# A helical minibinder against a DUF3299 protein

The starting design is a 65-residue minibinder that rests its first helix on a DUF3299 domain-containing protein from Cytophagales, with support from two other helices and its end loops. Complexes of target and binder are modeled here, so structures and binding outcomes alike are predictions rather than measurements.

Target sequence: MRVVLILFAWLLQSPFQGWETLSRLELVSGFDDFLGEETEVPVFSEELKGFEGEIVTIEGYVIPLQTSREGDFFVLSRFPYNNCFFCGNAGPETVAEIYTKDKVATEDSRVRVTGRLELNANDPLHLFFILSEARVTPLD

Starting design: EPINKKQAWKLRLAARIAYRQVHYPPDGKGLSRAEVEDFLRDFFRANGIPERYIPLVADLVFNRQ

This is the structural model for those sequences.
């Protein structure tokens, strides 16, 4: 019974549910080392942290940032970009930083992305969610 | 007074965009500090981010290798 309960608990772990799982973060009061002041800082849930380092899949829209050639990064958004991106409903839980060798179409492309999840709370030069070594598939 | 969740992540996004434009420019011409500060001013104004963070972000961008 003890072994069965342990195996059953592992089988009951919620599957990765894309943006819904990524949204399992909270703001808490804390000192932001980059800003040098007290503010709300992100805390990833234990559920979300359980996926760090794993291969996960999310679907979303390519934000048309300035791109380089092959093997570069882009930003994936849960929501379509052609709304006012900078003043819209987008929050940190709705965007991800994608590193891929695949060539990705620009603006408003809807894609499926499968890559290794990294969580970033501390580095101001990166978004909160990073998928590295990602494969990108256009959605039909 | 402190910046909120939406302002903080948009500040990070602006920093990432500027960092790329300085260190990995697509046309080989990286932005100058004045050009970065102009971009940040416009971005922060559009997003309600206090301008007091402009020097901080610019320093981060230019001091990172």
């Amino acid at each position: 019974m003890r072994v069965v309960l342990i195996l059953f608990a592992w089988l009951l772990q919620s599957p990765f549910q894309g943006w819904e799982t990524l949204s399992r973060l909270e703001l808490v009061s804390g000192f932001d080392d980059f800003l040098g002041e007290e503010t709300e800082v992100p805390v990833f849930s234990e559920e979300l942290k359980g996926f760090e380092g794993e291969i996960v899949t999310i679907e979303g829209y390519v934000i048309p940032l300035q791109t380089s050639r092959e093997g570069d990064f882009f930003v994936l958004s849960r929501f379509p970009y052609n709304n006012c991106f900078f003043c819209g409903n987008a929050g940190p839980e709705t965007v991800a930083e994608i590193y891929t060798k695949d060539k990705v179409a620009t603006e408003d492309s809807r894609v499926r992305v499968t890559g290794r999840l990294e969580l970033n709370a501390n580095d101001p030069l990166h978004l909160f969610f990073i998928l590295s070594e990602a494969r990108v598939t256009p959605l039909d | 007074e402190p910046i909120n969740k939406k302002q903080a992540w948009k500040l990070r996004l602006a920093a990432r965009i500027a960092y790329r434009q300085v260190h990995y420019p697509p046309d080989g011409k990286g932005l100058s500090r004045a050009e970065v500060e102009d971009f940040l001013r416009d971005f922060f104004r559009a997003n309600g981010i206090p301008e007091r963070y402009i020097p901080l972000v610019a320093d981060l961008v230019f001091n990172r290798q």

Along binder helix 1, Trp9 lies against target Phe85, Ala90, Gly91, Pro92 and Val95, and Leu13 also meets target Phe85. Binder Arg16 and Arg20 form salt bridges with target Glu97 and Asp72, respectively. A target loop bearing Phe34 and Leu35 is covered by binder Leu11 and residues of helix 3. Each mutant below carries one change and is compared with the parent, the best design up to that point.

## The interface rim

The first mutant carries Tyr24Asn, and predicted affinity for the target improves greatly. Neither side chain makes a lasting target contact from this binder loop, so direct interactions do not explain the gain. Elsewhere, the backbone of binder Ile3 gains a hydrogen bond to target Glu37, and binder Lys6 meets target Asn89, suggesting an indirect effect on how the binder sits. This mutant becomes the parent.

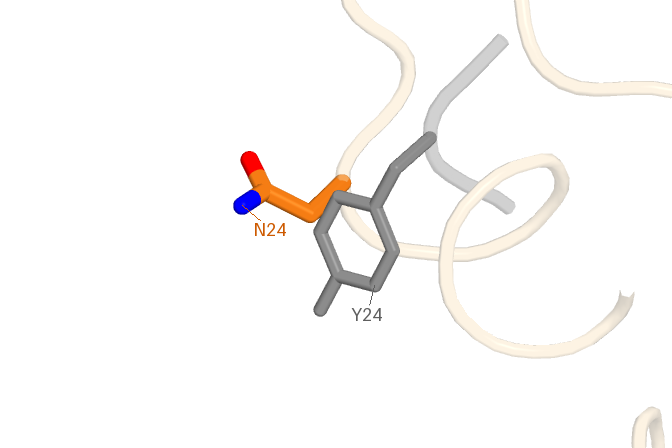
Tyr24Asn is shown with the old side chain gray and the new one orange; target residues, blue in other close-ups, are too distant to appear. Dashes in these pictures mark polar contacts in a single prediction; a bond that most other predictions lack is treated as absent in the text.

The predicted affinity conferred by Lys5Arg trails that of the parent. In this parent, the lysine lies against target Leu27 and Glu40. Arginine keeps Glu40 and forms a salt bridge with target Glu93, but leaves Leu27, while binder Lys6 and Arg12 lose contact with target Asn89 and Phe128, respectively. The new ion pair apparently fails to repay the lost packing, and lysine stays.

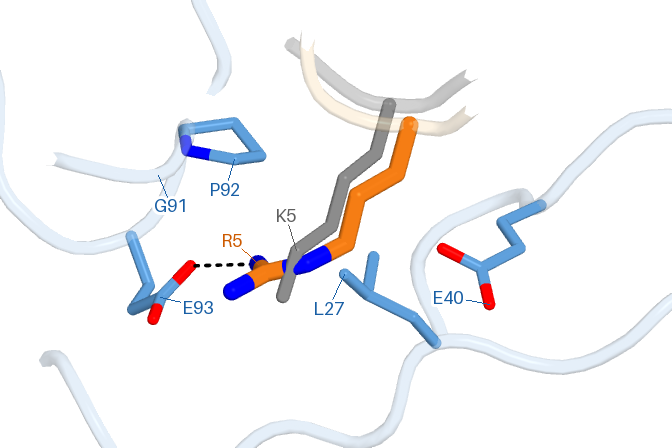
Lys5Arg is shown with target Leu27, Glu40, Pro92 and Glu93.

Modeled binding after Tyr53Asn is far better than that of the parent. The tyrosine, in helix 3, lies against target Leu35 and Glu37 and hydrogen-bonds to the latter, whereas asparagine only grazes them. Meanwhile, binder Ile3 settles against target Glu37, and binder Lys5 moves onto target Glu38 and Thr39. Removing the ring may let the binder's N-terminal loop fit this strand better. Asn53 is carried forward.

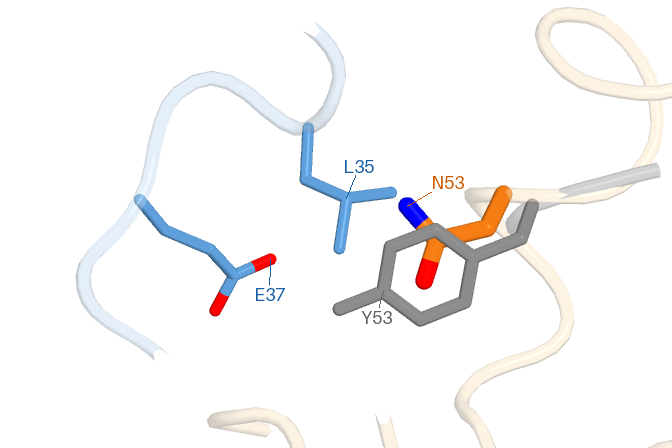
Tyr53Asn is shown beside target Leu35 and Glu37.

## The binding face of helix 1

Next to the parent, the Arg20Pro mutant is predicted to bind far worse. Arginine supplies a hydrogen bond to target Thr67, a salt bridge to Asp72 and packing against Phe73. Proline keeps only the last of these, and the binder shifts on the target. Because proline also lacks the amide hydrogen used in helical bonding, distortion of helix 1 may compound the loss.

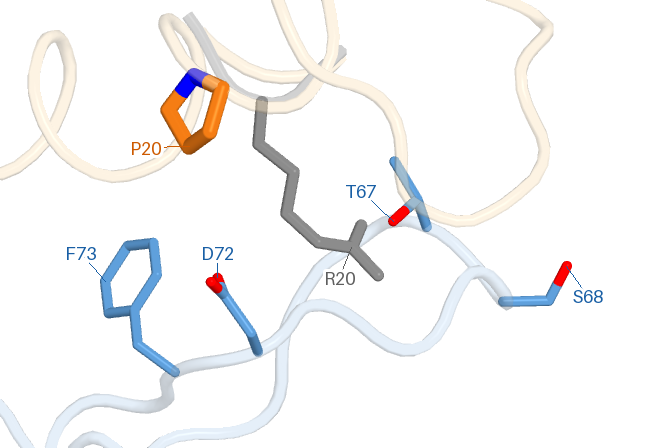
Arg20Pro is shown with target Thr67, Ser68, Asp72 and Phe73.

The Leu11Tyr change is expected to leave the binder better able to bind the target. Leucine touches only target Leu35 in the parent. Tyrosine retains that contact, extends across target Asp32, Phe34 and Pro124, and hydrogen-bonds to Asp32. A broad ring with a polar tip seems well matched to a nonpolar patch bordered by a carboxylate. This mutant is the new parent.

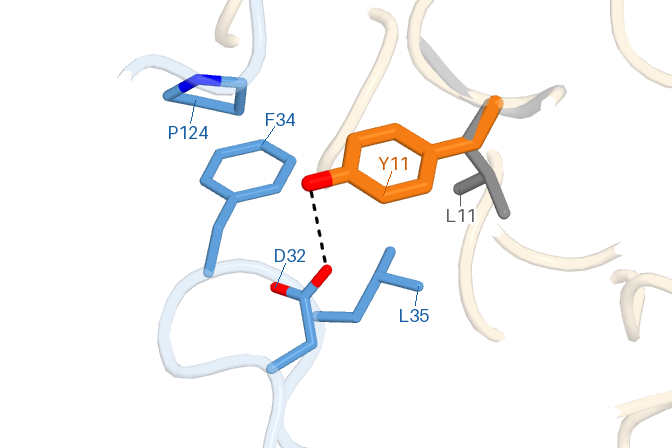
Leu11Tyr is shown among target Asp32, Phe34, Leu35 and Pro124.

The binder bearing Trp9Leu is predicted to engage the target far less tightly than the parent does. The indole spans target Gly91, Pro92, Val95, Leu127 and Phe128, of which leucine reaches only Pro92 and Phe128. Binder Leu13 also parts from target Phe85. Since leucine is itself hydrophobic, the site appears to depend on the size and flat shape of tryptophan.

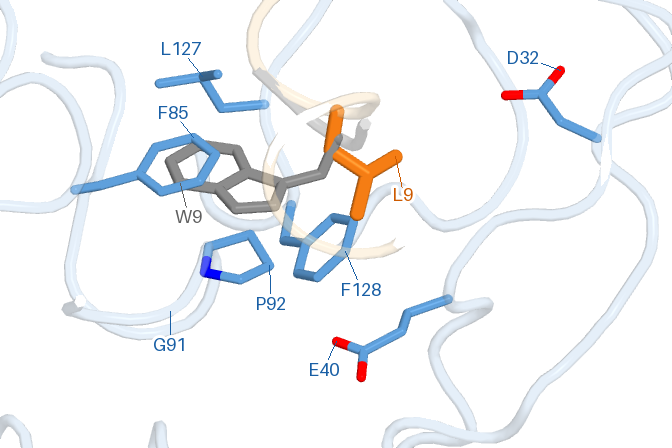
Trp9Leu is shown with target Phe85, Gly91, Pro92, Leu127 and Phe128.

## The flanking contacts

With Leu56Ile, computed affinity is essentially maintained. In helix 3, leucine touches both target Phe34 and Leu35, while its isomer touches only Phe34. Binder Tyr11 and Asn53 also cover target Leu35, which may make the lost contact dispensable. The parent keeps leucine.

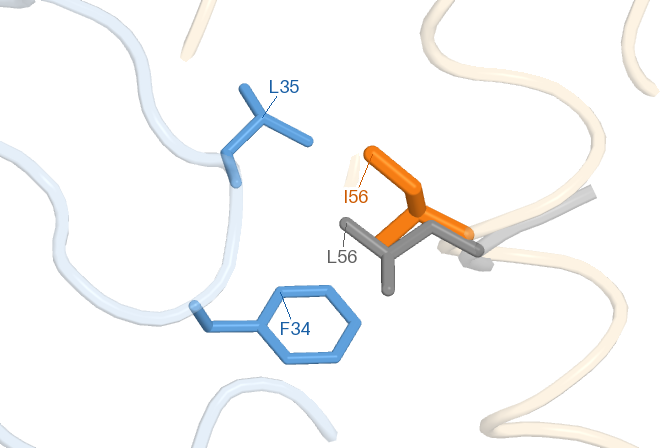
Leu56Ile is shown beside target Phe34 and Leu35.

The affinity predicted for Ile3Glu falls below that of the parent. Isoleucine rests on target Glu37, but glutamate finds no stable partner. Binder Lys5 also loses its packing against target Glu38 and Thr39 and its backbone hydrogen bond with Glu40. Repulsion from this acidic strand plausibly loosens the binder's N-terminal loop.

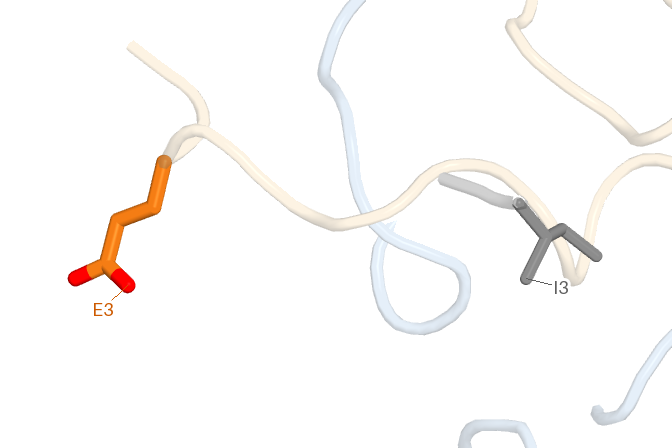
Ile3Glu is shown with the parent overlaid on the mutant's pose and no target residue near enough to draw.

Predicted binding after Gln21Phe is on par with that of the parent. Glutamine, in helix 1, only brushes target Gln66 and Thr67, whereas phenylalanine makes firmer contact with Gln66. A ring laid against a polar loop residue probably buries too little nonpolar surface to matter, and the change is not kept.

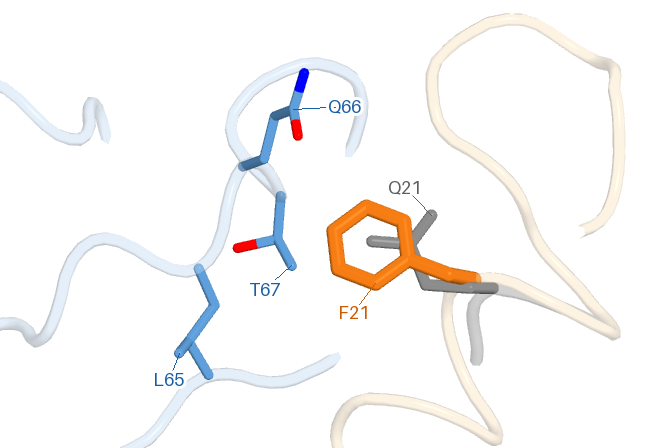
Gln21Phe is shown with target Leu65, Gln66 and Thr67.

Compared with the parent, the Gln7Ser mutant binds about equally well in the model. Glutamine, early in helix 1, skims target Gly88, Asn89 and Ala90, and the shorter serine makes no persistent contact. There seems to be little to lose here. The parent is unchanged.

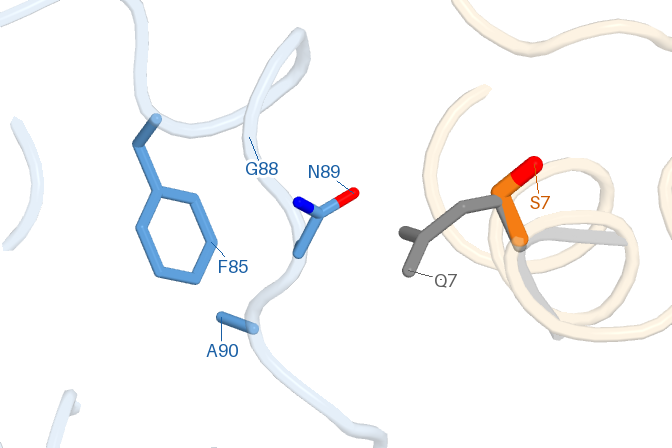
Gln7Ser is shown near target Gly88, Asn89 and Ala90.

## Charged and nonpolar surfaces

The Arg16Leu change is expected to leave the binder about as able to bind as the parent. Arginine forms a salt bridge with target Glu97, hydrogen-bonds to Tyr99 and lies against Phe73 and His126. Leucine gives up the polar bonds but touches target Phe73, Glu97, Leu125 and Leu127. Hydrophobic burial apparently compensates, though with no net gain, so arginine stays.

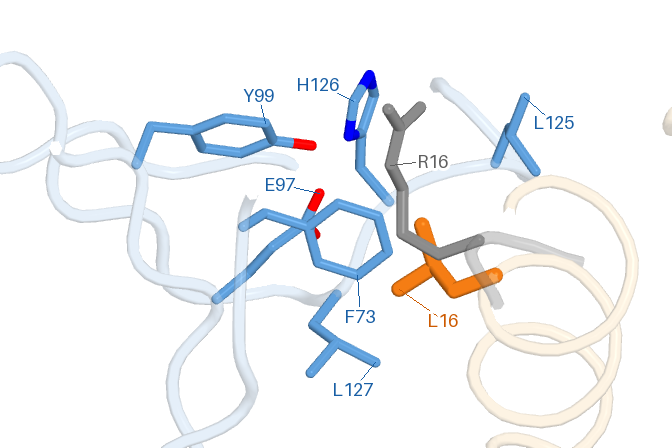
Arg16Leu is shown with target Phe73, Glu97, Tyr99, Leu125 and Leu127.

Made on the present parent, Lys5Arg gives a binder predicted to hold the target about as tightly. Both side chains lie along target Glu38 and Thr39 and form a salt bridge with Glu38, and the backbone bond to target Glu40 persists. Arginine adds hydrogen bonds to target Ser29 and the Thr39 backbone without evident benefit, and is not adopted. Its earlier penalty came when this binder loop had different partners, which suggests that the effect depends on the parent.

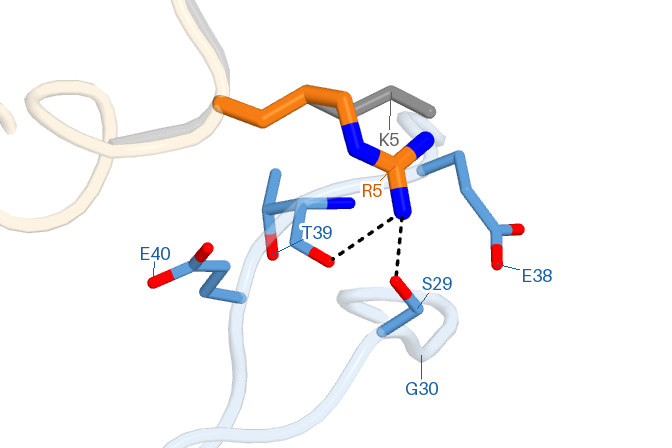
Lys5Arg is shown with target Ser29, Glu38, Thr39 and Glu40.

With Lys6Glu, predicted affinity worsens sharply. The loop lysine forms a salt bridge with target Glu40, whereas glutamate loses that pairing and touches target Gly88 instead. Charge reversal likely costs twice, removing an attraction and placing a carboxylate near an already acidic surface.

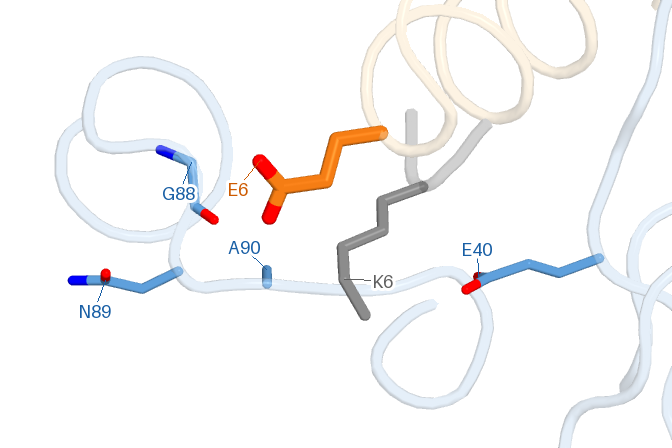
Lys6Glu is shown with target Glu40, Gly88, Asn89 and Ala90.

The computed affinity conferred by Tyr11Glu lags far behind that of the parent. Tyrosine covers target Phe34, Leu35 and Pro124 and hydrogen-bonds to Asp32. The mutant cannot be placed reliably on the target, so its contacts are unknown. Loss of the ring and repulsion from target Asp32 are both plausible causes.

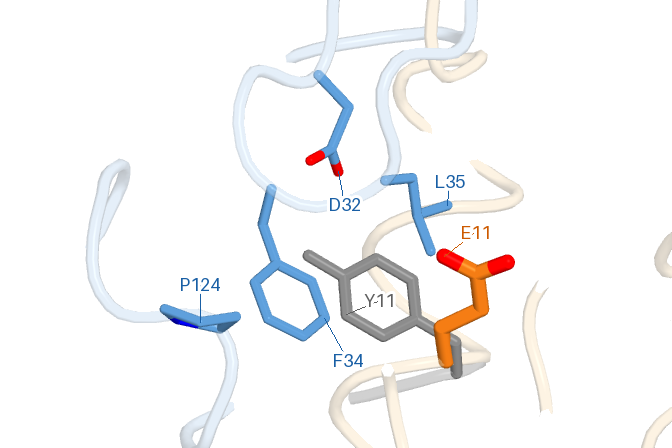
Tyr11Glu is overlaid on the parent's pose beside target Asp32, Phe34, Leu35 and Pro124.

Modeled binding after Arg16Ile roughly matches that of the parent. Isoleucine trades the polar bonds to target Glu97 and Tyr99 for a seat against target Phe73, Leu125, His126 and Leu127. As with leucine, this mixed surface seems to accept nonpolar packing in place of charge pairing. Arginine again remains.

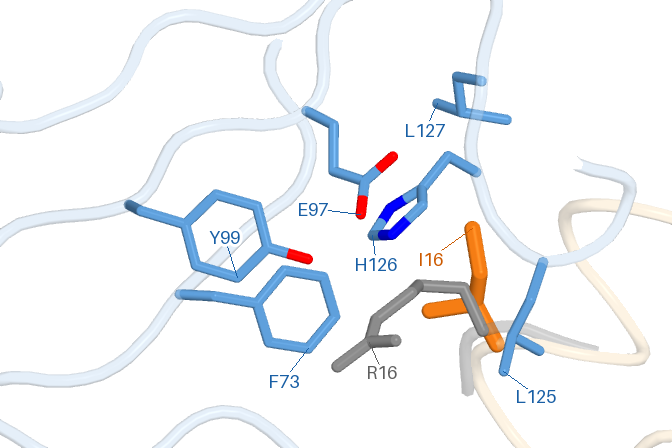
Arg16Ile is shown with target Phe73, Glu97, Tyr99, Leu125, His126 and Leu127.

Relative to the parent, the Leu13Lys mutant is predicted to bind far worse. Leucine sits against target Phe85 from the binding face of helix 1, and no dependable arrangement of the complex emerges with lysine. A likely explanation is the cost of stripping water from a charged group in hydrophobic surroundings.

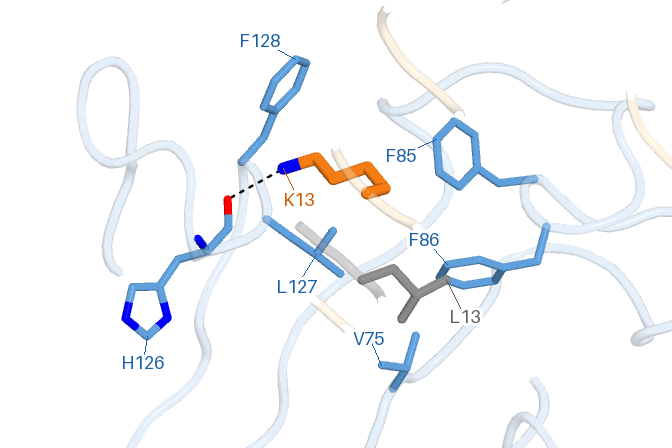
Leu13Lys is shown with target Val75, Phe85, Phe86, Leu127 and Phe128.

The Lys5Gln change is expected to leave the ability to bind much as it is in the parent. Glutamine loses the salt bridge to target Glu38 but preserves the packing along Glu38 and Thr39 and the backbone bond with Glu40. Fit against this strand thus appears to matter more than charge at binder position 5. Lysine is retained.

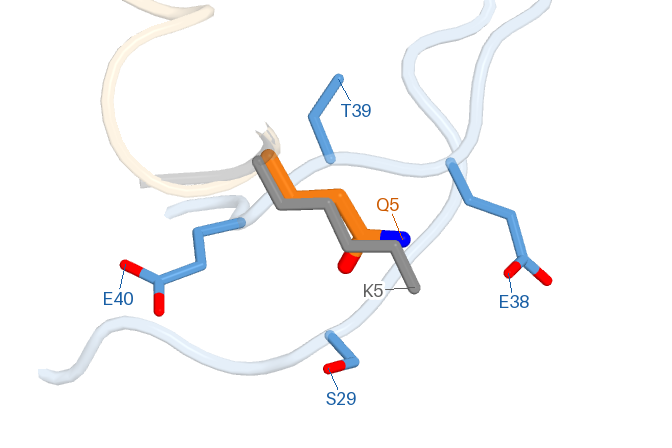
Lys5Gln is shown with target Ser29, Glu38, Thr39 and Glu40.

The binder bearing Ala15Ile is computed to engage the target far less tightly than the parent does. Alanine makes only glancing contact with target Pro124 and Leu125. Isoleucine meets target Phe34, the binder moves, and binder Lys5 loses its packing and backbone bond along target Glu38 to Glu40. The branched side chain probably acts as a wedge, so light contact need not mean spare room.

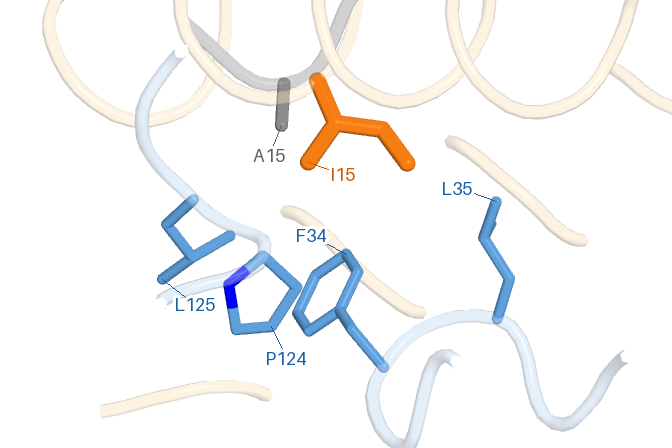
Ala15Ile is shown among target Phe34, Leu35, Pro124 and Leu125.

With Leu56Val, predicted affinity holds about steady. Like isoleucine at this helix 3 position, valine keeps target Phe34 and lets go of Leu35. Both mutants suggest that a modest aliphatic contact with Phe34 suffices, and the parent stands.

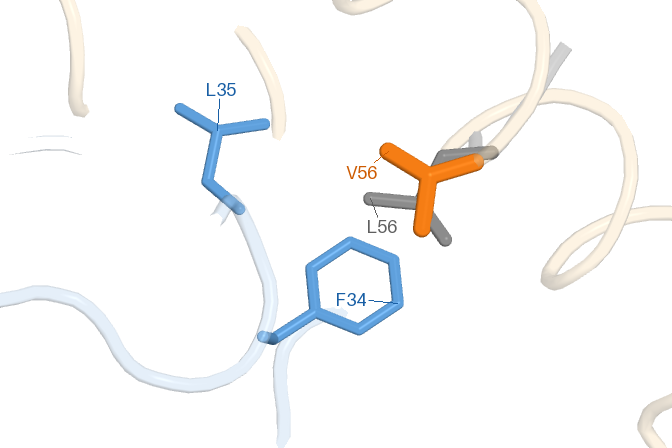
Leu56Val is shown beside target Phe34 and Leu35.

## The interface as a whole

The best design of the series combines Tyr24Asn, Tyr53Asn and Leu11Tyr. It is predicted to bind far better than the starting design, and its interface is modeled with confidence.

Final design: EPINKKQAWKYRLAARIAYRQVHNPPDGKGLSRAEVEDFLRDFFRANGIPERNIPLVADLVFNRQ

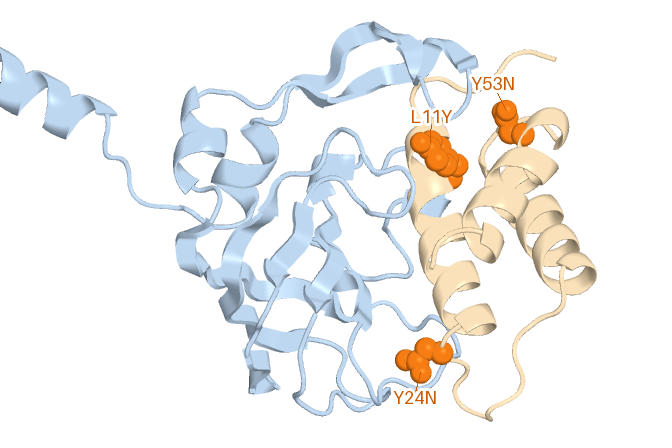
The final complex is shown with the target pale blue, the binder pale orange and the side chains changed by Leu11Tyr, Tyr24Asn and Tyr53Asn as orange spheres.

The predictions favor an interface carried by binder helix 1. Tryptophan at position 9 spans the target surface around Pro92 and Phe128, and tyrosine at 11 covers target Phe34, Leu35 and Pro124 while bonding to Asp32. They are supported by nonpolar leucine at 13, small alanine at 15 and arginine at 20, which in the final design lies against target Phe73 and hydrogen-bonds to the Ser68 backbone.

Along the target's acidic strand from Glu37 to Glu40, the models prefer binder Ile3, a positive Lys6 and a backbone hydrogen bond from position 5. Asparagine is favored over tyrosine at binder positions 24 and 53, probably for indirect reasons. In the final background, positions 5, 7, 16, 21 and 56 tolerate the alternatives tried. The predictions argue against acidic residues at binder positions 3, 6 and 11, a smaller side chain at 9, a positive charge at 13, added bulk at 15 and proline at 20.